Biochemist: The target is a DUF190 domain-containing protein from Alphaproteobacteria.

Target sequence: MAISFFGHCALPPSEAALLLGEIRGMHPDWFSNVFRMTEAHVPSEPFGKDIARGFGIEAKSGFSLHVIDKSRLDEAMQALDELYRLFGIDKLVITREMDSIHPPPAD

Starting minibinder: SNMTVREQLEEFLRVLEENEGDDEELAYRLKDMLEDIQDDALDEPERTILFVESLVMAIYIVFAKGVPYIEAFAYFRRETRRFLASN

A model of the two together, with the target as the first chain:
């Protein structure tokens, strides 16, 4: 069973897509061998905005990230931290499954 | 998994259609099935990925908001039938 994370983003899909493209370009090995990440999309309906609102963000886009190589889980955690840095913590909430917020980096 | 994503959605629908119950045990079983399907759907076209994500989000809302299981399962049956018929 893969470990799944969901990005709930306060940016529209076109802006989110640029940032996702940046991290793919910086770390191509991550996104081919460690995990899979979807493209940015409108929030999954009917419930995606409601879920995001429950975690404190008004989502305009979403994406998913699925860890496929659990032996490289620390690189997956680095990717989540980098996503928070690229988007800004006011523009992104990442959840573990749909159960809890994956916390942004302290620094 | 040995099953294609389409075959897994067909099994998901079969479980829904053969179990007329509306209990929490069935809901957890469906949630586990959907999470497995979502993992396998990563290589599918975006429409399939988003459809499966919508079902995963719906089952989580059922648990978080207390939507009656009978209404939720009817939604899952209807939407899964529609998706399989059109894809």
């Amino acid at each position: 069973m893969a470990i799944s994370f969901f990005g709930h983003c306060a940016l529209p899909p076109s802006e989110a897509a640029l940032l996702l493209g940046e991290i793919r370009g910086m770390h191509p090995d991550w996104f081919s061998n460690v995990f899979r990440m979807t493209e940015a999309h409108v929030p999954s309906e009917p419930f995606g905005k409601d879920i995001a609102r429950g975690f404190g963000i008004e989502a305009k886009s979403g994406f998913s990230l699925h860890v496929i190589d659990k032996s490289r889980l620390d690189e997956a955690m680095q990717a989540l931290d980098e996503l928070y840095r690229l988007f800004g913590i006011d523009k992104l909430v990442i959840t573990r499954e749909m159960d809890s917020i994956h916390p942004p980096p302290a620094d | 998994s040995n099953m294609t994503v389409r075959e897994q959605l067909e099994e998901f629908l079969r479980v829904l259609e053969e179990n007329e119950g509306d209990d929490e045990e069935l809901a957890y079983r469906l949630k586990d099935m959907l999470e497995d399907i979502q993992d396998d759907a990563l290589d599918e076209p975006e429409r399939t990925i988003l459809f499966v994500e919508s079902l995963v989000m719906a089952i989580y809302i059922v648990f978080a908001k207390g939507v009656p299981y009978i209404e939720a399962f009817a939604y899952f049956r209807r939407e899964t039938r529609r998706f399989l018929a059109s894809n």

Every structure and change in binding here is a prediction, not a measurement.

Would the binder replacements A58Q/I61S be worth keeping?

Structural biologist: Yes, predicted binding improves greatly. The starting design has no reliable placement on the target, whereas this variant docks with Q58, on its third helix, against target F47 and S61 just grazing target I51. Neither replacement can take sole credit, and both enter the current lead.

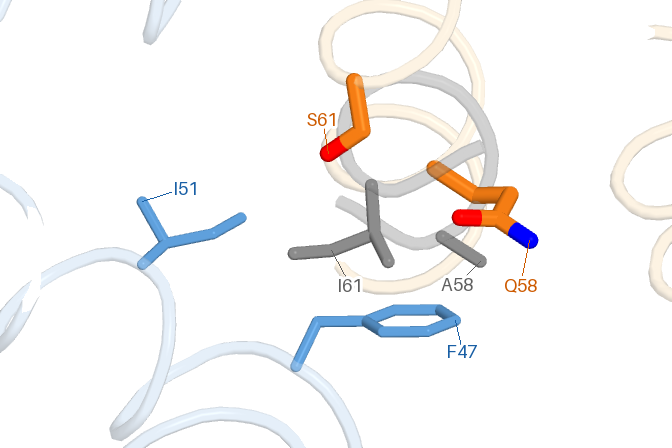
A58Q/I61S beside target F47 and I51, with old side chains gray, new ones orange and target residues blue. Dashes in these pictures mark polar contacts in a single prediction; only those that persist from model to model count as bonds in the text.

Biochemist: Would Q38R be preferred over the current lead?

Structural biologist: No, the lead is predicted to bind far better. On helix 2, glutamine hydrogen-bonds to target H66, while arginine instead forms a salt bridge with target E97. The binder shifts and its D39 also loses a hydrogen bond to H66, losses that may outweigh the new pairing.

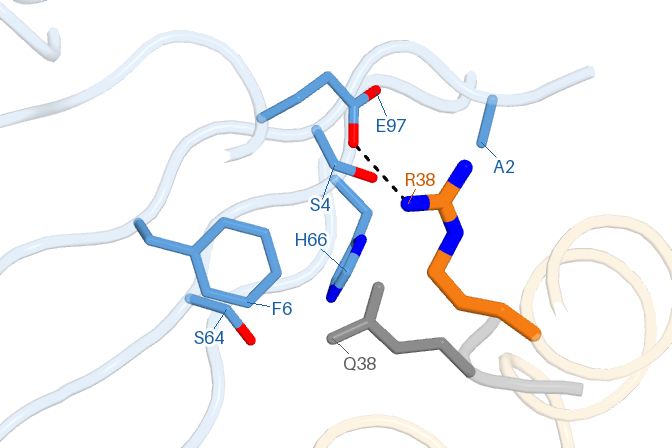
Q38R with target H66 and E97.

Biochemist: Does D39H outperform the current lead?

Structural biologist: Yes, it is predicted to bind better and is carried forward. This helix 2 position trades its hydrogen bond to target H66 for packing against target I68, which plausibly suits a ring better than a carboxylate. Binder E53 also gains a hydrogen bond to target H41.

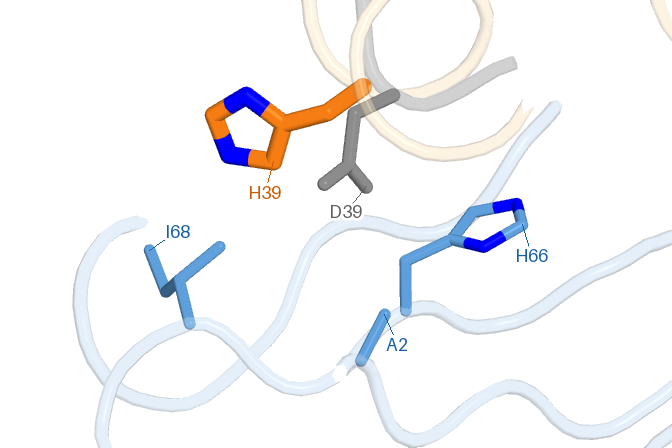
D39H with target H66 and I68.

Biochemist: Does Q38R/L50I raise affinity?

Structural biologist: No, predicted affinity falls sharply. Residue 38 again leaves target H66 for E97, while I50, on helix 3, adds target T38 to leucine's contact with H41. The binder moves, losing its E53 bond to target H41 and its L42 packing against target R36.

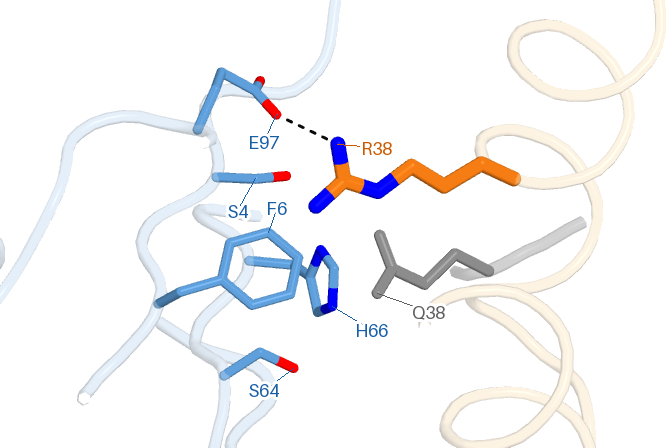
Q38R with target S64, H66 and E97.

Biochemist: Is Q38R alone a gain or a loss, now that the binder carries H39?

Structural biologist: A large predicted loss. Arginine exchanges packing against target H66 for a hydrogen bond to S64 and the E97 bridge. Meanwhile, binder Y60 leaves target F6 and E97, and binder E53 leaves target S44. The new polar contacts apparently do not repay that lost packing.

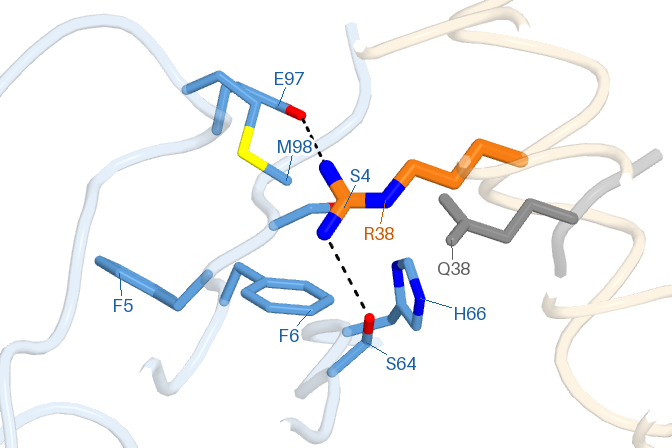
Q38R with target F6, S64, H66 and E97.

Biochemist: Would E35L/I49N/Y60A be worth adopting?

Structural biologist: No, predicted binding declines steeply, and no dependable docking remains. In the lead, binder E35 touches target A2 near the like-charged E97, binder I49 grazes target T38, and binder Y60 rests against target F6, E97 and M98. Removing that aromatic ring from helix 3 is a plausible cause, but its effect is not isolated.

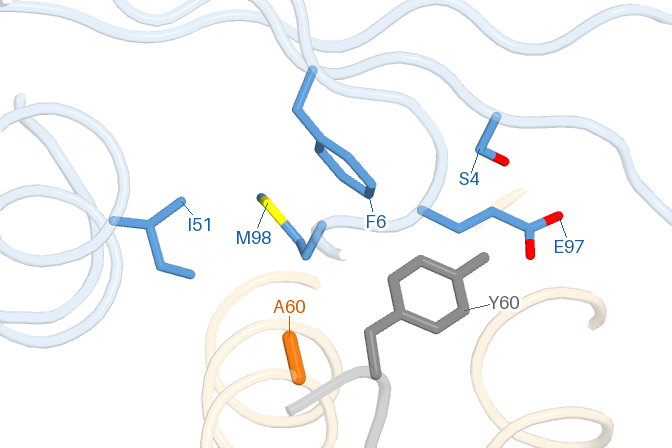
Y60A with target F6, E97 and M98.

Biochemist: Would E46D be preferred for engaging the target?

Structural biologist: No, the current lead is expected to bind far better. Shortening this helix 3 side chain leaves the binder's placement uncertain. The glutamate only brushes target H41, so its contacts do not explain the drop.

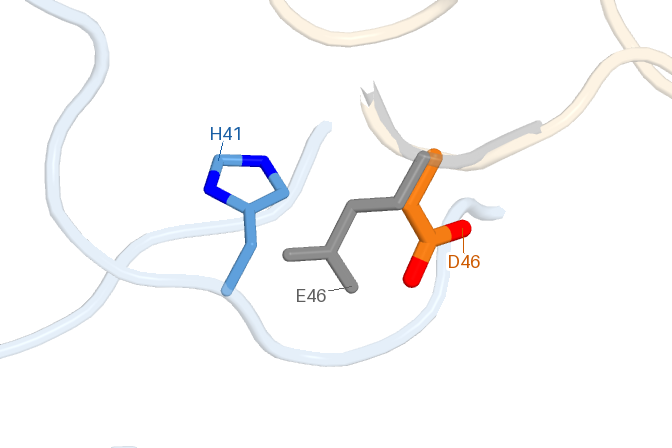
E46D laid onto the earlier design's pose, beside target H41.

Biochemist: Does Q38L/L42D/M57D outperform the current lead?

Structural biologist: No, it is predicted to underperform badly, with no convincing bound arrangement. In the lead, binder Q38 and L42 lie against target H66, with L42 also meeting target R36. Binder M57 nestles among target F6, S44, F47, G48, I51 and M98. Putting charges in place of two hydrophobic contacts is probably costly, though the three effects cannot be separated.

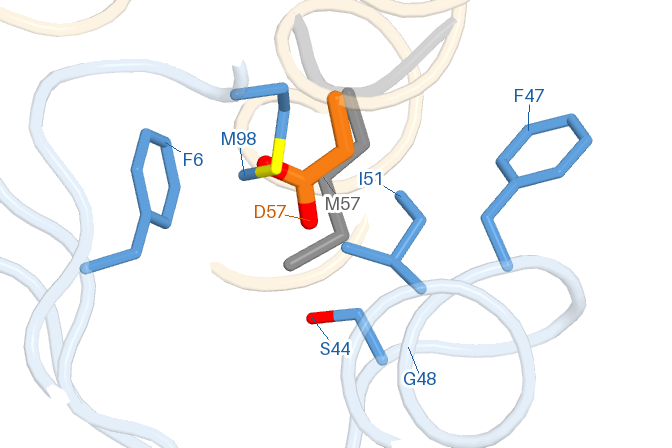
M57D laid onto the earlier design's pose, among target F6, F47, I51 and M98.

Biochemist: Does Q38R/E46D/Q58A bring a gain in affinity?

Structural biologist: Yes, predicted affinity improves, and this becomes the current lead. The binder shifts, with R38 leaving target H66 to pair with E97. Where glutamate hardly touched the target, D46 forms a salt bridge with R36, packs against T38 and E39, and hydrogen-bonds to E39's backbone despite their like charges. Binder D43 gives up its own bridge to R36, while A58 retains contact with target F47.

Q38R and E46D each fared badly alone, so their value seems to depend on the combination and its altered pose.

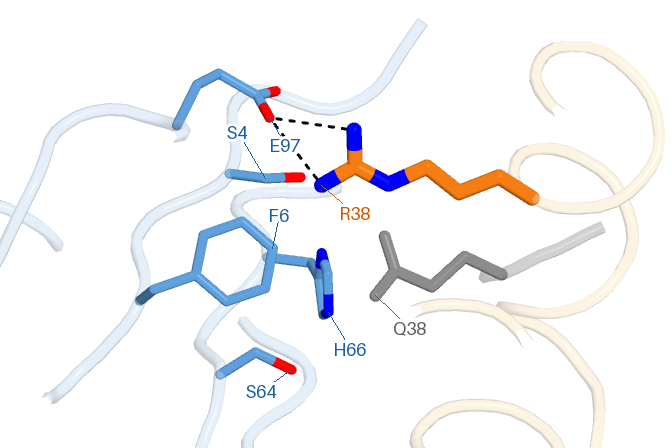
Q38R with target F6, H66 and E97.

Biochemist: Is P45Q/S54E/Y75M a gain or a loss?

Structural biologist: A large loss, by prediction. Binder loop residue 45 still only skims target R36. On helix 3, E54 turns a faint contact with target S44 into a hydrogen bond, and on helix 4, M75 touches target P46 as well as F47. However, the binder shifts, and its Y60 loses target I51 and a bond to M98's backbone, perhaps costing more than the additions supply.

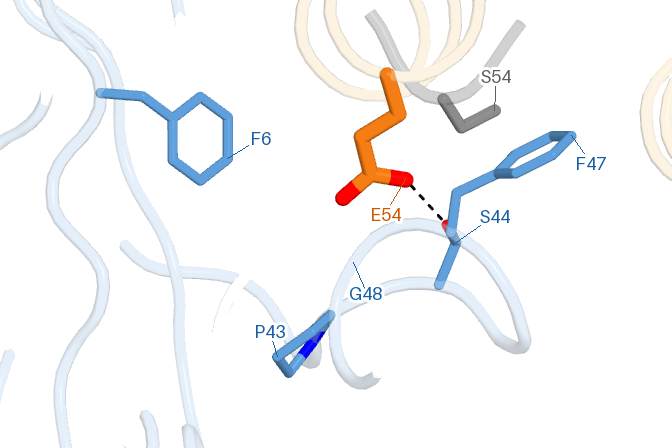
S54E with target S44 and G48.

Biochemist: Would L50I be worth keeping on its own?

Structural biologist: Yes, computed binding improves, so it joins the current lead. Isoleucine keeps leucine's contacts with target T38 and H41 and adds E39. Branching nearer the backbone may fit this surface better in the present pose. Its earlier failure came alongside Q38R, which was then damaging by itself.

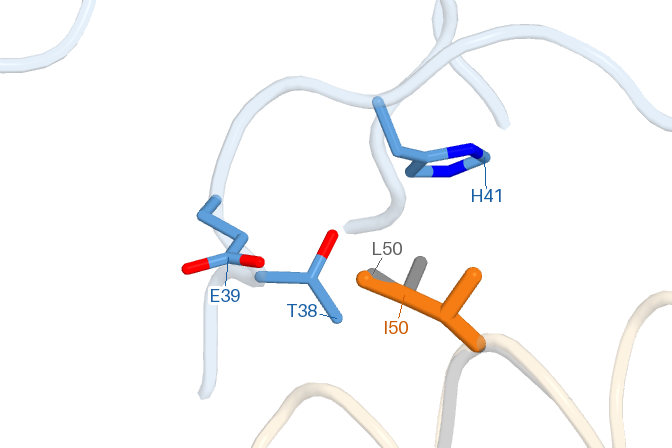
L50I with target T38, E39 and H41.

Biochemist: Would D46P be preferred over that lead?

Structural biologist: No, the lead is predicted to bind much better. Proline makes no lasting target contact and can supply neither aspartate's salt bridge to target R36 nor its bond to E39's backbone. Binder E44 also loses its backbone bond to R36, and binder I50 leaves target T38 and E39, suggesting that D46 steadies this whole patch.

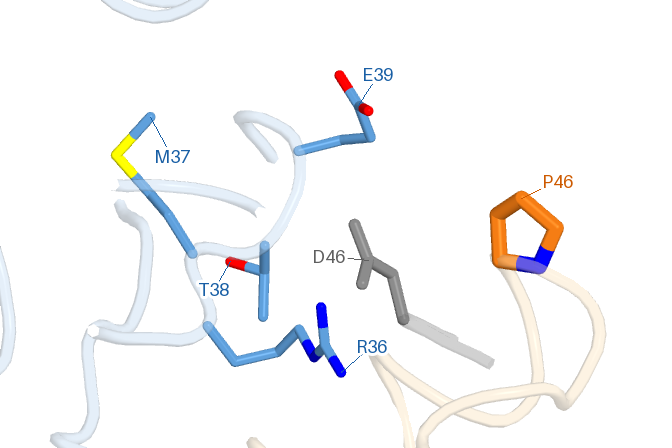
D46P with target R36, T38 and E39.

Biochemist: Does L42E/S61D/E71K outperform the current lead?

Structural biologist: No, its modelled binding is far weaker. Binder residue 42 keeps its backbone bond to target R36 but stops packing against H66. Binder D61 still touches target F47, now bringing a negative charge near target E45. On helix 4, K71 meets F47 more closely than glutamate did. Lost packing and repulsion could both contribute.

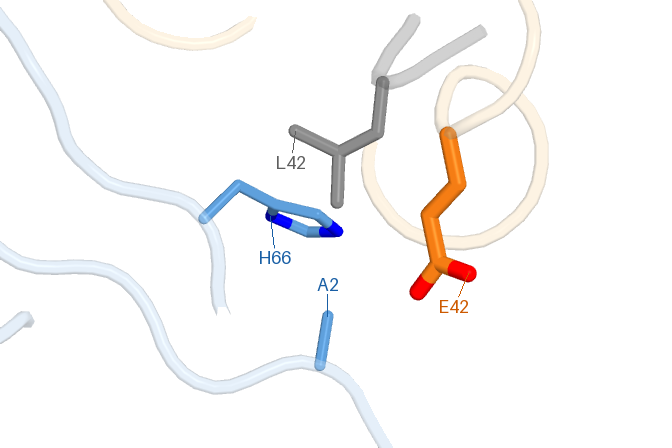
L42E with target A2 and H66.

Biochemist: Does L42K/S61D/E71D increase affinity?

Structural biologist: No, it greatly reduces predicted affinity. Binder K42 loses both the target H66 packing and the backbone bond to R36, while binder residue 71 remains peripheral. D61 again sets a charge against target F47. Both variants carry S61D and remove L42, so either could be responsible.

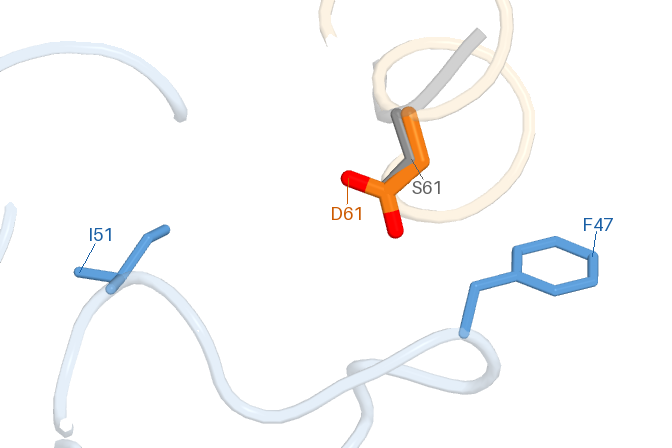
S61D with target F47 and I51.

Biochemist: Is I49Y a gain or a loss?

Structural biologist: A predicted loss. On helix 3, isoleucine lies against target R36 and T38, whereas tyrosine keeps only T38. The larger ring seemingly fits less well.

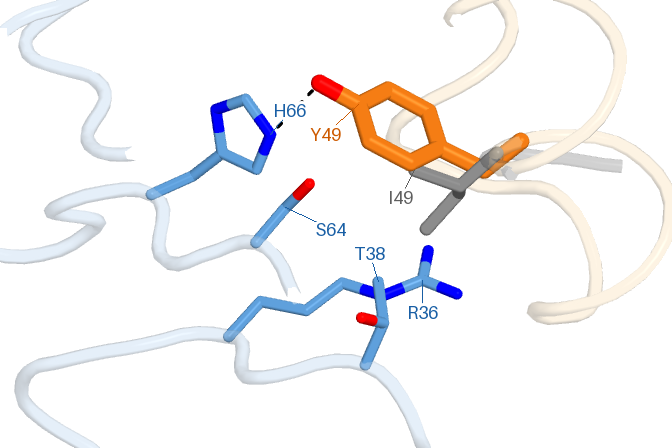
I49Y with target R36 and T38.

Biochemist: Would E53M/M57D be worth adopting?

Structural biologist: No, expected binding declines. On helix 3, M53 still touches target F6 but loses glutamate's hydrogen bonds to S64 and H66. Binder D57 gains a bond to target S44 and contacts F47, G48 and I51, but gives up F6 and M98. Each side chain may be mismatched, one lacking polar groups and the other bringing charge to a largely hydrophobic patch.

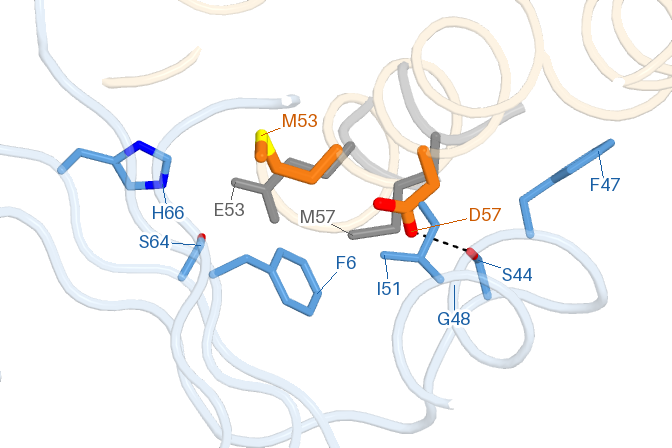
E53M/M57D with target F6, S44, I51, S64 and H66.

Biochemist: Would E53A/Y60E be preferred over the current lead?

Structural biologist: No, the lead is predicted to bind better. Alanine loses the bonds to target S64 and H66 and scarcely reaches F6. Binder E60 preserves tyrosine's bond to the target M98 backbone, but loses I51 and sits near the like-charged E97. Binder M57 also leaves target I51. Either replacement could account for the decline.

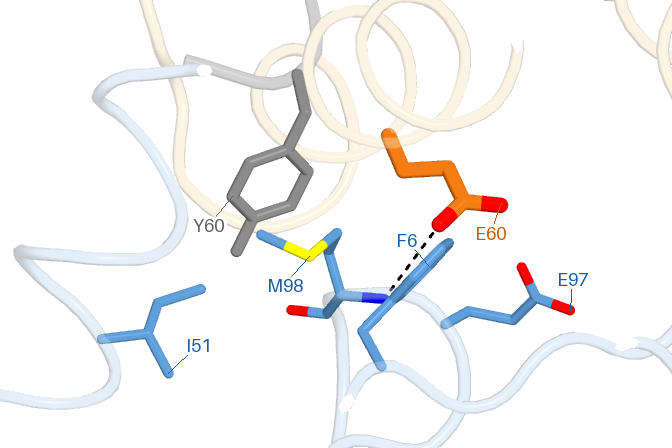
Y60E with target I51, E97 and M98.

Biochemist: Which design is best overall?

Structural biologist: The one carrying Q38R/D39H/E46D/L50I/I61S, with position 58 back at alanine. It has a confidently modelled interface and is predicted to bind far better than the start.

Final sequence: SNMTVREQLEEFLRVLEENEGDDEELAYRLKDMLEDIRHDALDEPDRTIIFVESLVMAIYSVFAKGVPYIEAFAYFRRETRRFLASN

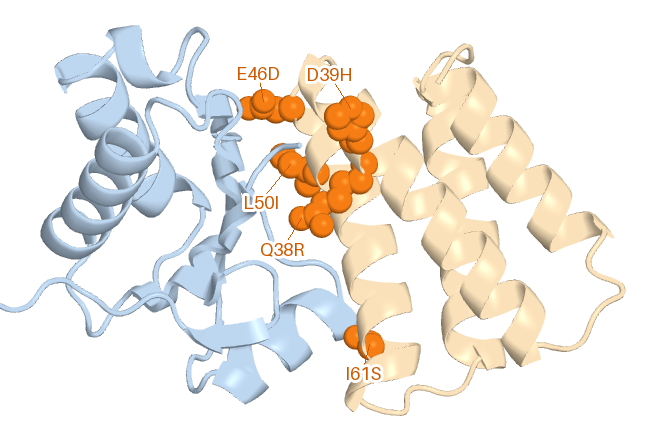
The whole final complex, with the target pale blue, the binder pale orange and side chains differing from the start as orange spheres.

Biochemist: What does this target want from a binder?

Structural biologist: The predictions favor hydrophobic packing along helix 3, supported by well-placed polar contacts. Binder M57 and Y60 together cover target F6, I51 and M98, while the binder's small A58 and S61 join its V67 and Y75 around target F47. Isoleucines at binder positions 49 and 50 suit the surface around target T38, and binder E53 supplies hydrogen bonds to target S64 and H66. On helix 2, histidine is favored over aspartate at 39, and leucine at 42 covers target H66.

Binder R38 and D46 pair with target E97 and R36, respectively, but are favored only when introduced together, alongside the return to A58.

The predictions argue against proline at binder position 46 and tyrosine at 49. Less certainly, because those replacements come in groups, they disfavor charges at 42, 57, 60 and 61 and removal of the carboxylate at 53. A new salt bridge or hydrogen bond is best judged together with the contacts it displaces.